User: The target is trans-L-3-hydroxyproline dehydratase: MESALAVSRLPPHDPGTPVLSVVDMHTGGEPLRIVLAGCPEVSGPTLLAKRRYMRQHLDHVRRRLMFEPRGHRDMYGAVLVPSELQDAHLGVLFLHNEGYSSMCGHAVLALGRFALDFGLVPAPAAGTREARVNIHCPCGLVTAFVACEDGRSHGPVRFHSVPAFVLATGNGRDLSSPGQSCNRDATNNINGVSRLELSQLTHPACPCN

The starting design is a 73-residue minibinder: MKWVRLNPLSNGRAVLEITADEEIWKELKEVAKKLENGEPSVEIEINGKKFRVFAIDLDDISDKTALLEVEEI

This is the structural model for those sequences.
Amino acid sequence: MESALAVSRLPPHDPGTPVLSVVDMHTGGEPLRIVLAGCPEVSGPTLLAKRRYMRQHLDHVRRRLMFEPRGHRDMYGAVLVPSELQDAHLGVLFLHNEGYSSMCGHAVLALGRFALDFGLVPAPAAGTREARVNIHCPCGLVTAFVACEDGRSHGPVRFHSVPAFVLATGNGRDLSSPGQSCNRDATNNINGVSRLELSQLTHPACPCN
Amino acid sequence: MKWVRLNPLSNGRAVLEITADEEIWKELKEVAKKLENGEPSVEIEINGKKFRVFAIDLDDISDKTALLEVEEI
């Protein structure tokens, strides 16, 4: 018998009040706040255009999610967007206290598990032990590999790094780092689903707030 | 230090990630202005390699890192 009141449903929201619904996850203690609903449409024909749009027109959403009291200095966020790439399962914009990043390894691991378990990718074929989740990040297309059993995540998540080149001032040189597997232990990836409701988004440009 | 990361996309384009100093940042701002002014693409050269730039986003909130959507030419 429950010792506290059980709430079977939440009261209806006032339609004029903005609400962000989120899931909070972590990878080895590194947090990721995934926005499920409530973010205004992020316009743009490409992922890069969408990141620019969010930075220029929706940055108050990032600040609300990332800054205290609802976030903290180490909080990371993910806004899910459509991708223009045919082979991407989802697009993502990464948020943090200092702005927008191009890549976030702990977030890719969490998003891989999230996408499989929340049905953002086709169900894996019977007997599949590792599902592929193609995530269109600002840096490019990153594939997460999610250990799975019976179509649900079960075990570690890993991904491959993208190559990099170093450009020296006044001297050209190619220094490529071929893709590498990041085999981080998935037993630390997921244990926090929460809903963050914001009764009103307050624009931080007003210093009296 | 200036460095460049090239990340292929499945549509025949790629993303260049550039950590720019002040001089390069000024050049990238000019690329952004040309694209905003309606040019369909802008050609640039980095270390003897030529690229056609279709989109650019300059993140000047945290550091001088730019993302460019390109084709190598």
């Amino acid at each position: 018998m429950e010792s506290a009141l059980a709430v079977s449903r939440l009261p209806p929201h006032d339609p004029g009040t903005p609400v962000l619904s989120v899931v909070d996850m972590h990878t080895g203690g590194e947090p990721l706040r995934i926005v499920l609903a409530g973010c205004p449409e992020v316009s743009g024909p490409t992922l890069l255009a969408k990141r620019r749009y969010m930075r220029q027109h929706l940055d108050h959403v990032r600040r609300r999610l990332m800054f205290e009291p609802r976030g903290h200095r180490d909080m990371y966020g993910a806004v899910l967007v459509p991708s223009e790439l045919q082979d991407a399962h989802l697009g993502v914009l990464f948020l943090h206290n200092e702005g927008y990043s191009s890549m976030c390894g702990h977030a890719v691991l969490a998003l891989g598990r999230f996408a499989l378990d929340f049905g953002l990718v086709p169900a894996p074929a019977a007997g599949t032990r590792e599902a592929r989740v193609n995530i269109h990040c600002p840096c490019g297309l990153v594939t997460a590999f999610v250990a799975c059993e019976d179509g649900r995540s079960h075990g570690p998540v890993r991904f491959h790094s993208v190559p990099a080149f170093v450009l020296a001032t006044g001297n050209g040189r190619d220094l490529s780092s071929p893709g590498q597997s990041c085999n981080r232990d998935a037993t630390n990836n997921i244990n926090g689903v929460s809903r963050l409701e914001l009764s009103q988004l307050t624009h931080p440009a007003c210093p009296c707030n | 230090m200036k460095w460049v990361r090239l990340n292929p996309l499945s549509n025949g384009r790629a993303v260049l990630e550039i950590t720019a100093d002040e001089e390069i940042w000024k050049e990238l701002k000019e690329v952004a202005k040309k694209l905003e002014n309606g040019e369909p693409s802008v050609e640039i050269e980095i270390n003897g390699k030529k690229f056609r730039v279709f989109a650019i986003d300059l993140d000047d909130i945290s550091d001088k890192t730019a993302l460019l959507e390109v084709e190598e030419i």

Where does it sit?

Model: The target's site spans a helical, positively charged patch (R51, R52, R55), a largely nonpolar stretch from P138 to L141, a strand from F165 to L167, and a loop carrying E84, L85 and D87. All structures and effects described here are computed predictions, untested by experiment.

User: What do M to G at position 1 and A to G at position 55 do?

Model: The predicted effect is positive, and this mutant becomes the template, the design that receives further mutations. Terminal M1 and fourth-strand A55 only graze the target, and neither glycine keeps a lasting contact. Binder K2 gains a backbone hydrogen bond with target L167, though neither mutation can be credited alone.

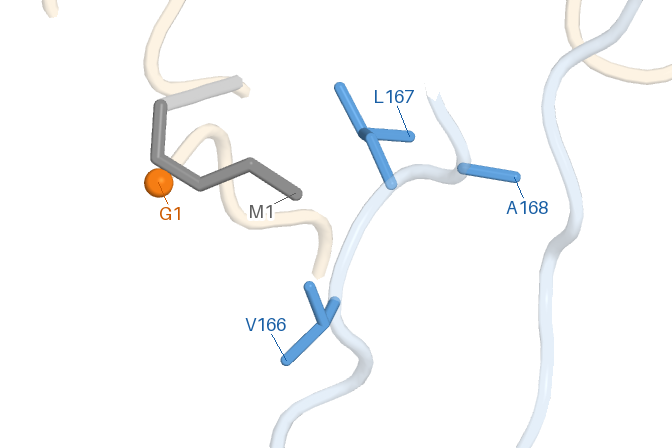
M to G at position 1 near target V166, L167 and A168, with the old side chain gray, the new orange and target residues blue. In every panel, a dashed line is a polar contact in that particular model; the text counts only contacts that most of the models share.

User: And V to W at position 4 with D to W at position 57?

Model: The calculation strongly disfavors the pair. On the first strand, W4 keeps valine's backbone bond to target F165. On the fourth, W57 lies against target R51 and R55 but loses aspartate's salt bridges to them, the likelier cost.

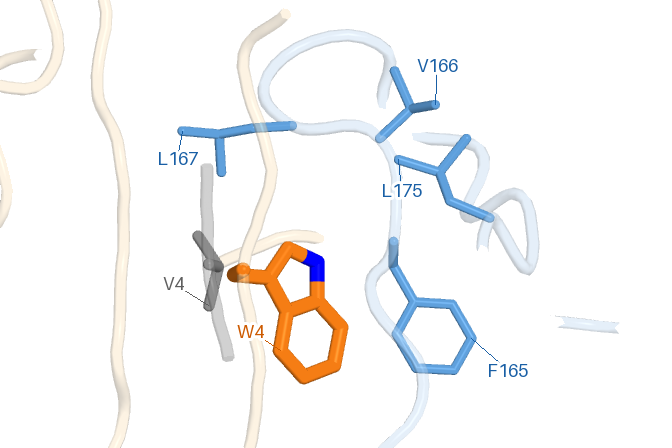
V to W at position 4, beside target F165, V166 and L167.

User: What about N to H at position 47?

Model: The predicted effect is neutral, so the template stays. Either loop residue merely brushes target L167. Elsewhere, binder D59 gains a salt bridge to target R51, while binder K2 loses its backbone bond.

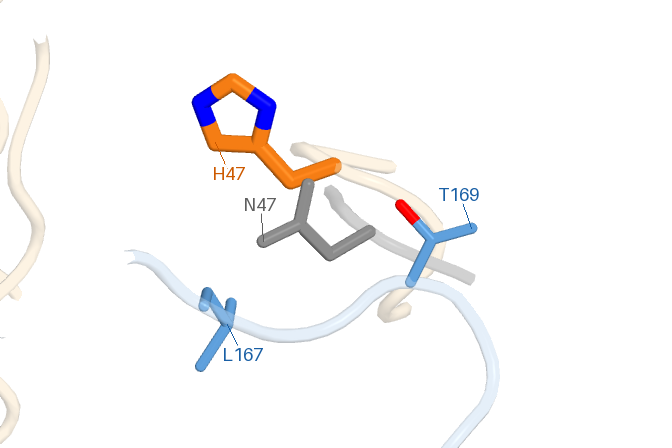
N to H at position 47 near target L167 and T169, with the old binder overlaid on the new pose.

User: E to F at position 17, plus N to V at position 47?

Model: This mutant is predicted to bind more weakly. Phenylalanine cannot make the hydrogen bond from second-strand E17 to target S102. V47 rests against target A168 and the binder shifts, so the cause is not isolated.

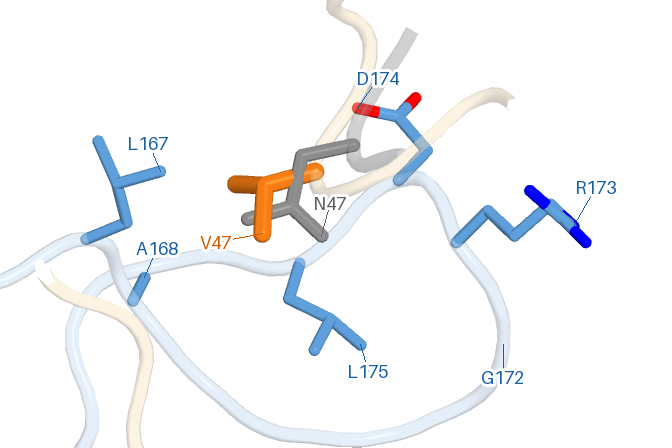
N to V at position 47, near target L167, A168 and L175.

User: How does D to Y at position 59 fare?

Model: Predicted binding is about the same, and the template stands. This fourth-strand residue goes from glancing contact to packing against target R55, G99 and Y100, with a hydrogen bond to the Y100 backbone. Binder I61 leaves target R55, perhaps cancelling the gain.

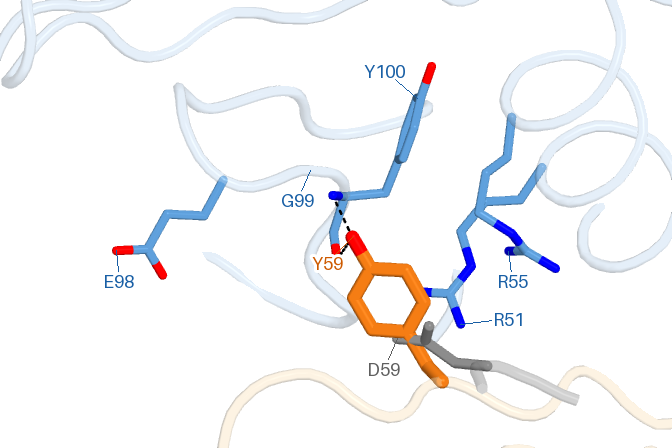
D to Y at position 59, beside target R55, G99 and Y100.

User: And L to F at position 67?

Model: The predicted effect is negative. On the fifth strand, the ring keeps leucine's contacts with target L48, R51 and S102 but loses P138. The binder shifts, suggesting that the bulkier side chain fits less well.

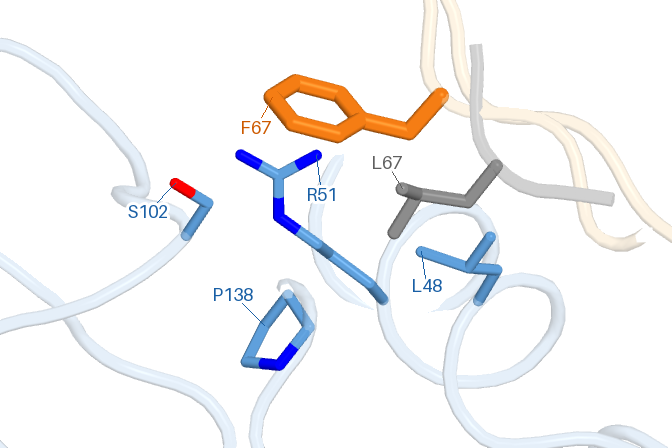
L to F at position 67, among target L48, R51, S102 and P138.

User: What does V to M at position 15 do?

Model: The calculation shows no real preference, so valine stays. From the second strand, valine touches target C139. The longer methionine also reaches L48 and G140, without evident benefit.

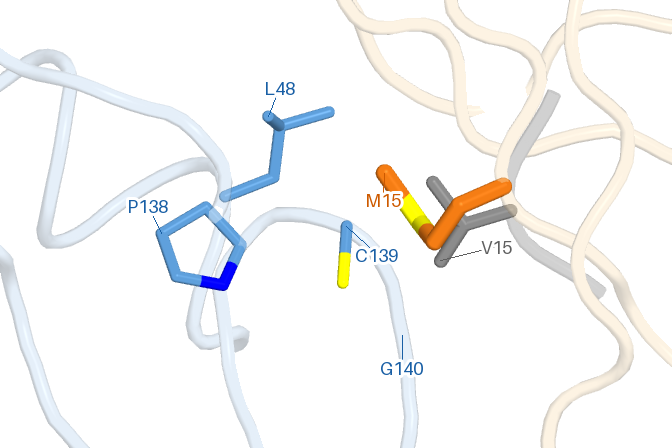
V to M at position 15, near target L48, C139 and G140.

User: R to Y at position 5 together with D to Q at position 57?

Model: Much weaker binding is predicted. First-strand Y5 keeps arginine's contact with target A164 and adds V166. Neutral Q57 touches target R51 and R52 but forms no salt bridges. The lost charge plausibly matters, though tyrosine may contribute.

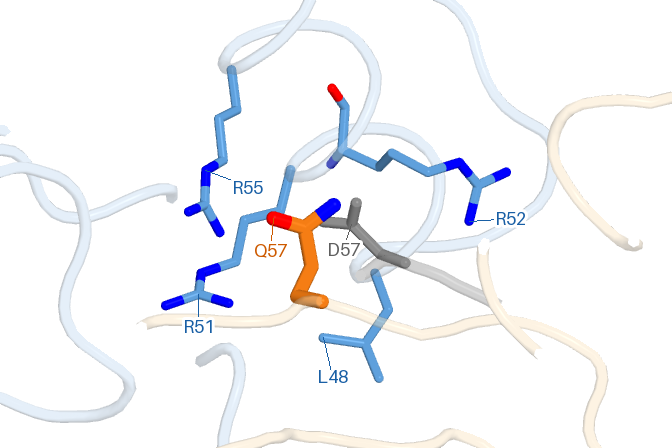
D to Q at position 57, facing target R51, R52 and R55.

User: And I to V at position 56?

Model: The prediction hardly moves, and isoleucine remains. This fourth-strand residue hydrogen-bonds to target R52 through its backbone, which valine does too.

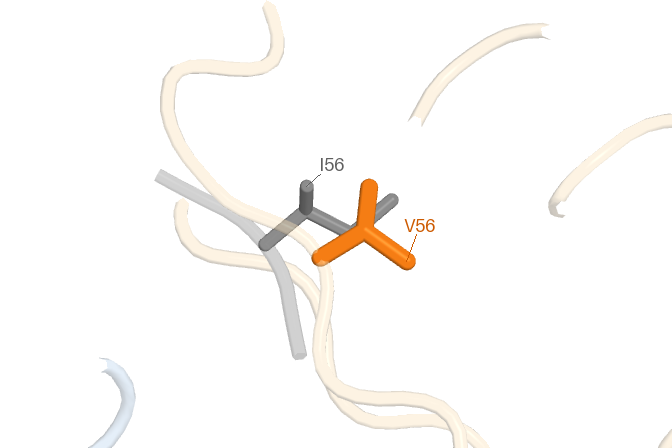
I to V at position 56, with no target residue near enough to show.

User: What about L to F at position 9?

Model: The predicted effect is strongly negative. On the first strand, phenylalanine retains leucine's contacts with target L85 and G140 and adds L141. Binder N11 loses target L85 and binder W3 loses target A164, but these changes hardly explain so large a drop.

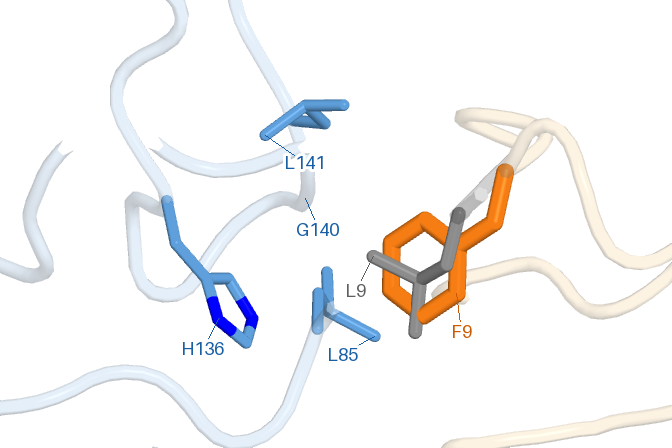
L to F at position 9, beside target L85, G140 and L141.

User: What does D to W at position 57 do alone?

Model: It is predicted to bind far more weakly. The salt bridges to target R51 and R55 vanish and the binder shifts. Packing against those arginines and Y100 apparently cannot replace a complementary charge, which also fits the glutamine mutant.

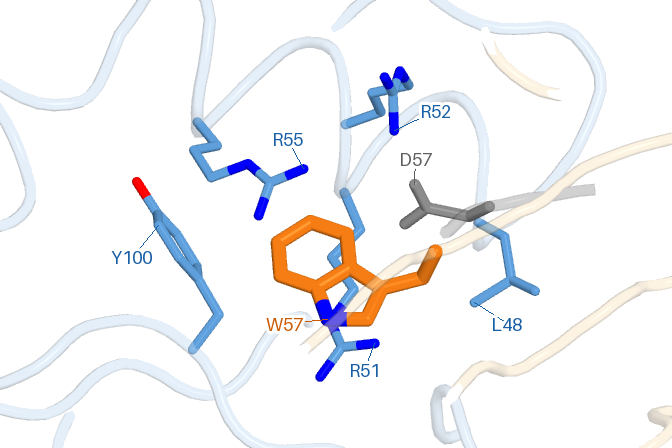
D to W at position 57, among target R51, R52, R55 and Y100.

User: N to R at position 7 with N to L at position 47?

Model: The calculation favors this pair, and both enter the template. First-strand R7 gives up asparagine's hydrogen bond to the target C139 backbone, still touches C139 and V162, and reaches A164. Loop residue L47 only skims target A168. The strand pairing slides, so binder V4 and L6 form backbone bonds with target L167 and F165, respectively. That pairing also appears in the disfavored F67 mutant, so it guarantees no gain, and neither mutation's share is known.

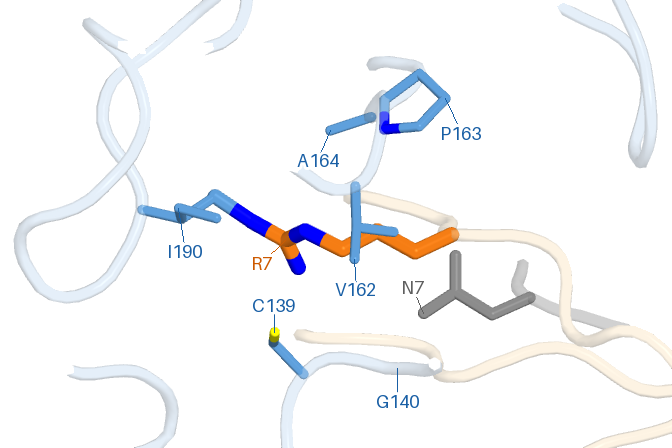
N to R at position 7, near target C139, V162 and A164.

User: And L to K at position 6?

Model: Predicted binding is essentially unchanged, so leucine stays. Lysine preserves this first-strand residue's backbone bond to target F165 and its contact with L167, probably through the nonpolar part of its side chain.

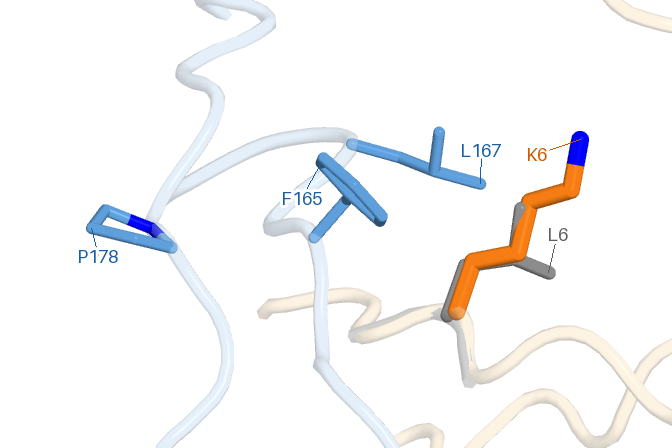
L to K at position 6, beside target F165 and L167.

User: How about N to M at position 11 and A to Y at position 32?

Model: Together they are heavily disfavored by the calculation. Loop residue 11 loses its hold on target L85, while helical Y32 touches target R52 as alanine does. The binder shifts, breaking hydrogen bonds from its S10 and E36 to target D87 and Q56. Either mutation could be responsible.

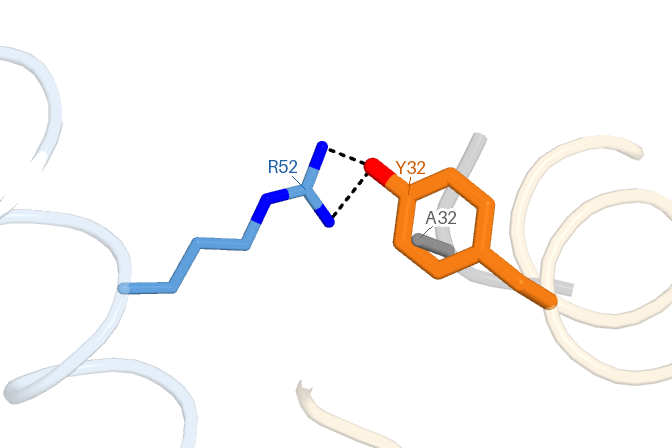
A to Y at position 32, next to target R52.

User: What does E to Q at position 69 do?

Model: This mutant is predicted to bind more tightly and becomes the template. Fifth-strand E69 touches target T46 but puts its negative charge near target E84. Glutamine, similar in size but neutral, hydrogen-bonds to E84 instead, probably turning repulsion into attraction.

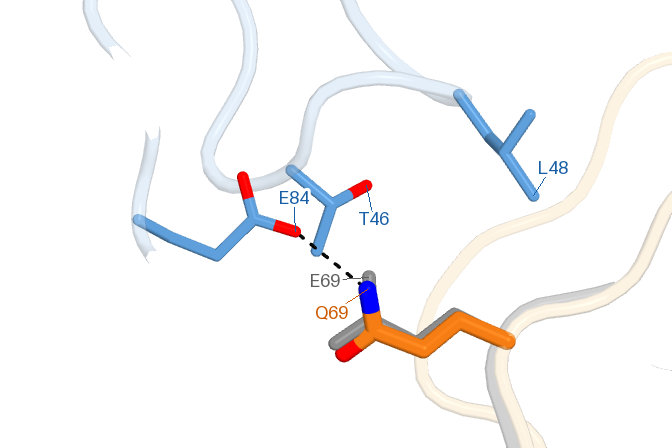
E to Q at position 69, near target T46, L48 and E84.

User: And R to L at position 7?

Model: The predicted effect is large and negative, so arginine stays. Leucine touches target C139 and G140 but no longer V162 or A164. Binder P8 also leaves target F165, and binder D57 loses a salt bridge to target R52. Asparagine and arginine both reach V162, so a polar side chain making that contact may suit this spot.

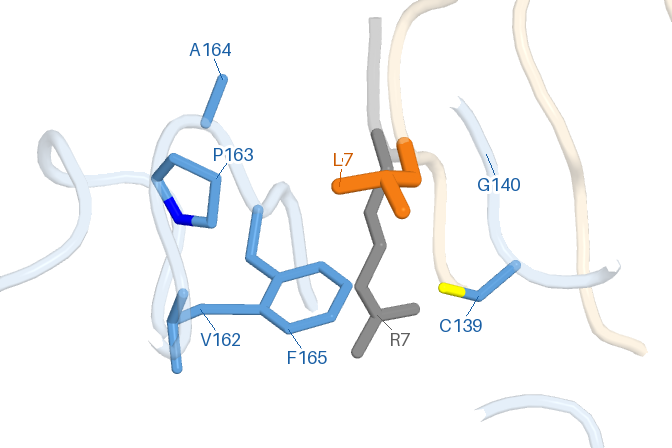
R to L at position 7, near target C139, G140, V162 and A164.

User: Which design comes out best, and what does this target want?

Model: The best carries G1, R7, L47, G55 and Q69, and the calculation strongly favors it over the start: GKWVRLRPLSNGRAVLEITADEEIWKELKEVAKKLENGEPSVEIEILGKKFRVFGIDLDDISDKTALLQVEEI

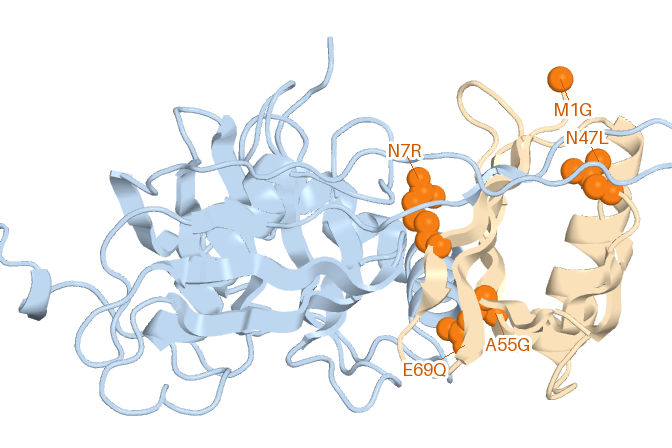
The final complex, with the target pale blue, the binder pale orange and side chains that differ from the start as orange spheres.

The predictions favor a binder with negatively charged aspartate at position 57, facing target R51, R52 and R55, and a neutral hydrogen-bonding residue at 69, beside target E84. Binder positions 4 and 6 pair with the target strand through their backbones, while arginine at 7 spans target C139, V162 and A164. Leucine is preferred to phenylalanine at 9 and 67. Keeping polar residues at 11 and 17 looks prudent, though that evidence comes from double mutants.

Extra contacts at 15 or 59 bring no predicted gain. The calculations argue against removing the charge at 57, placing an acid at 69, shortening 7 to leucine, or assuming that a larger ring fits better.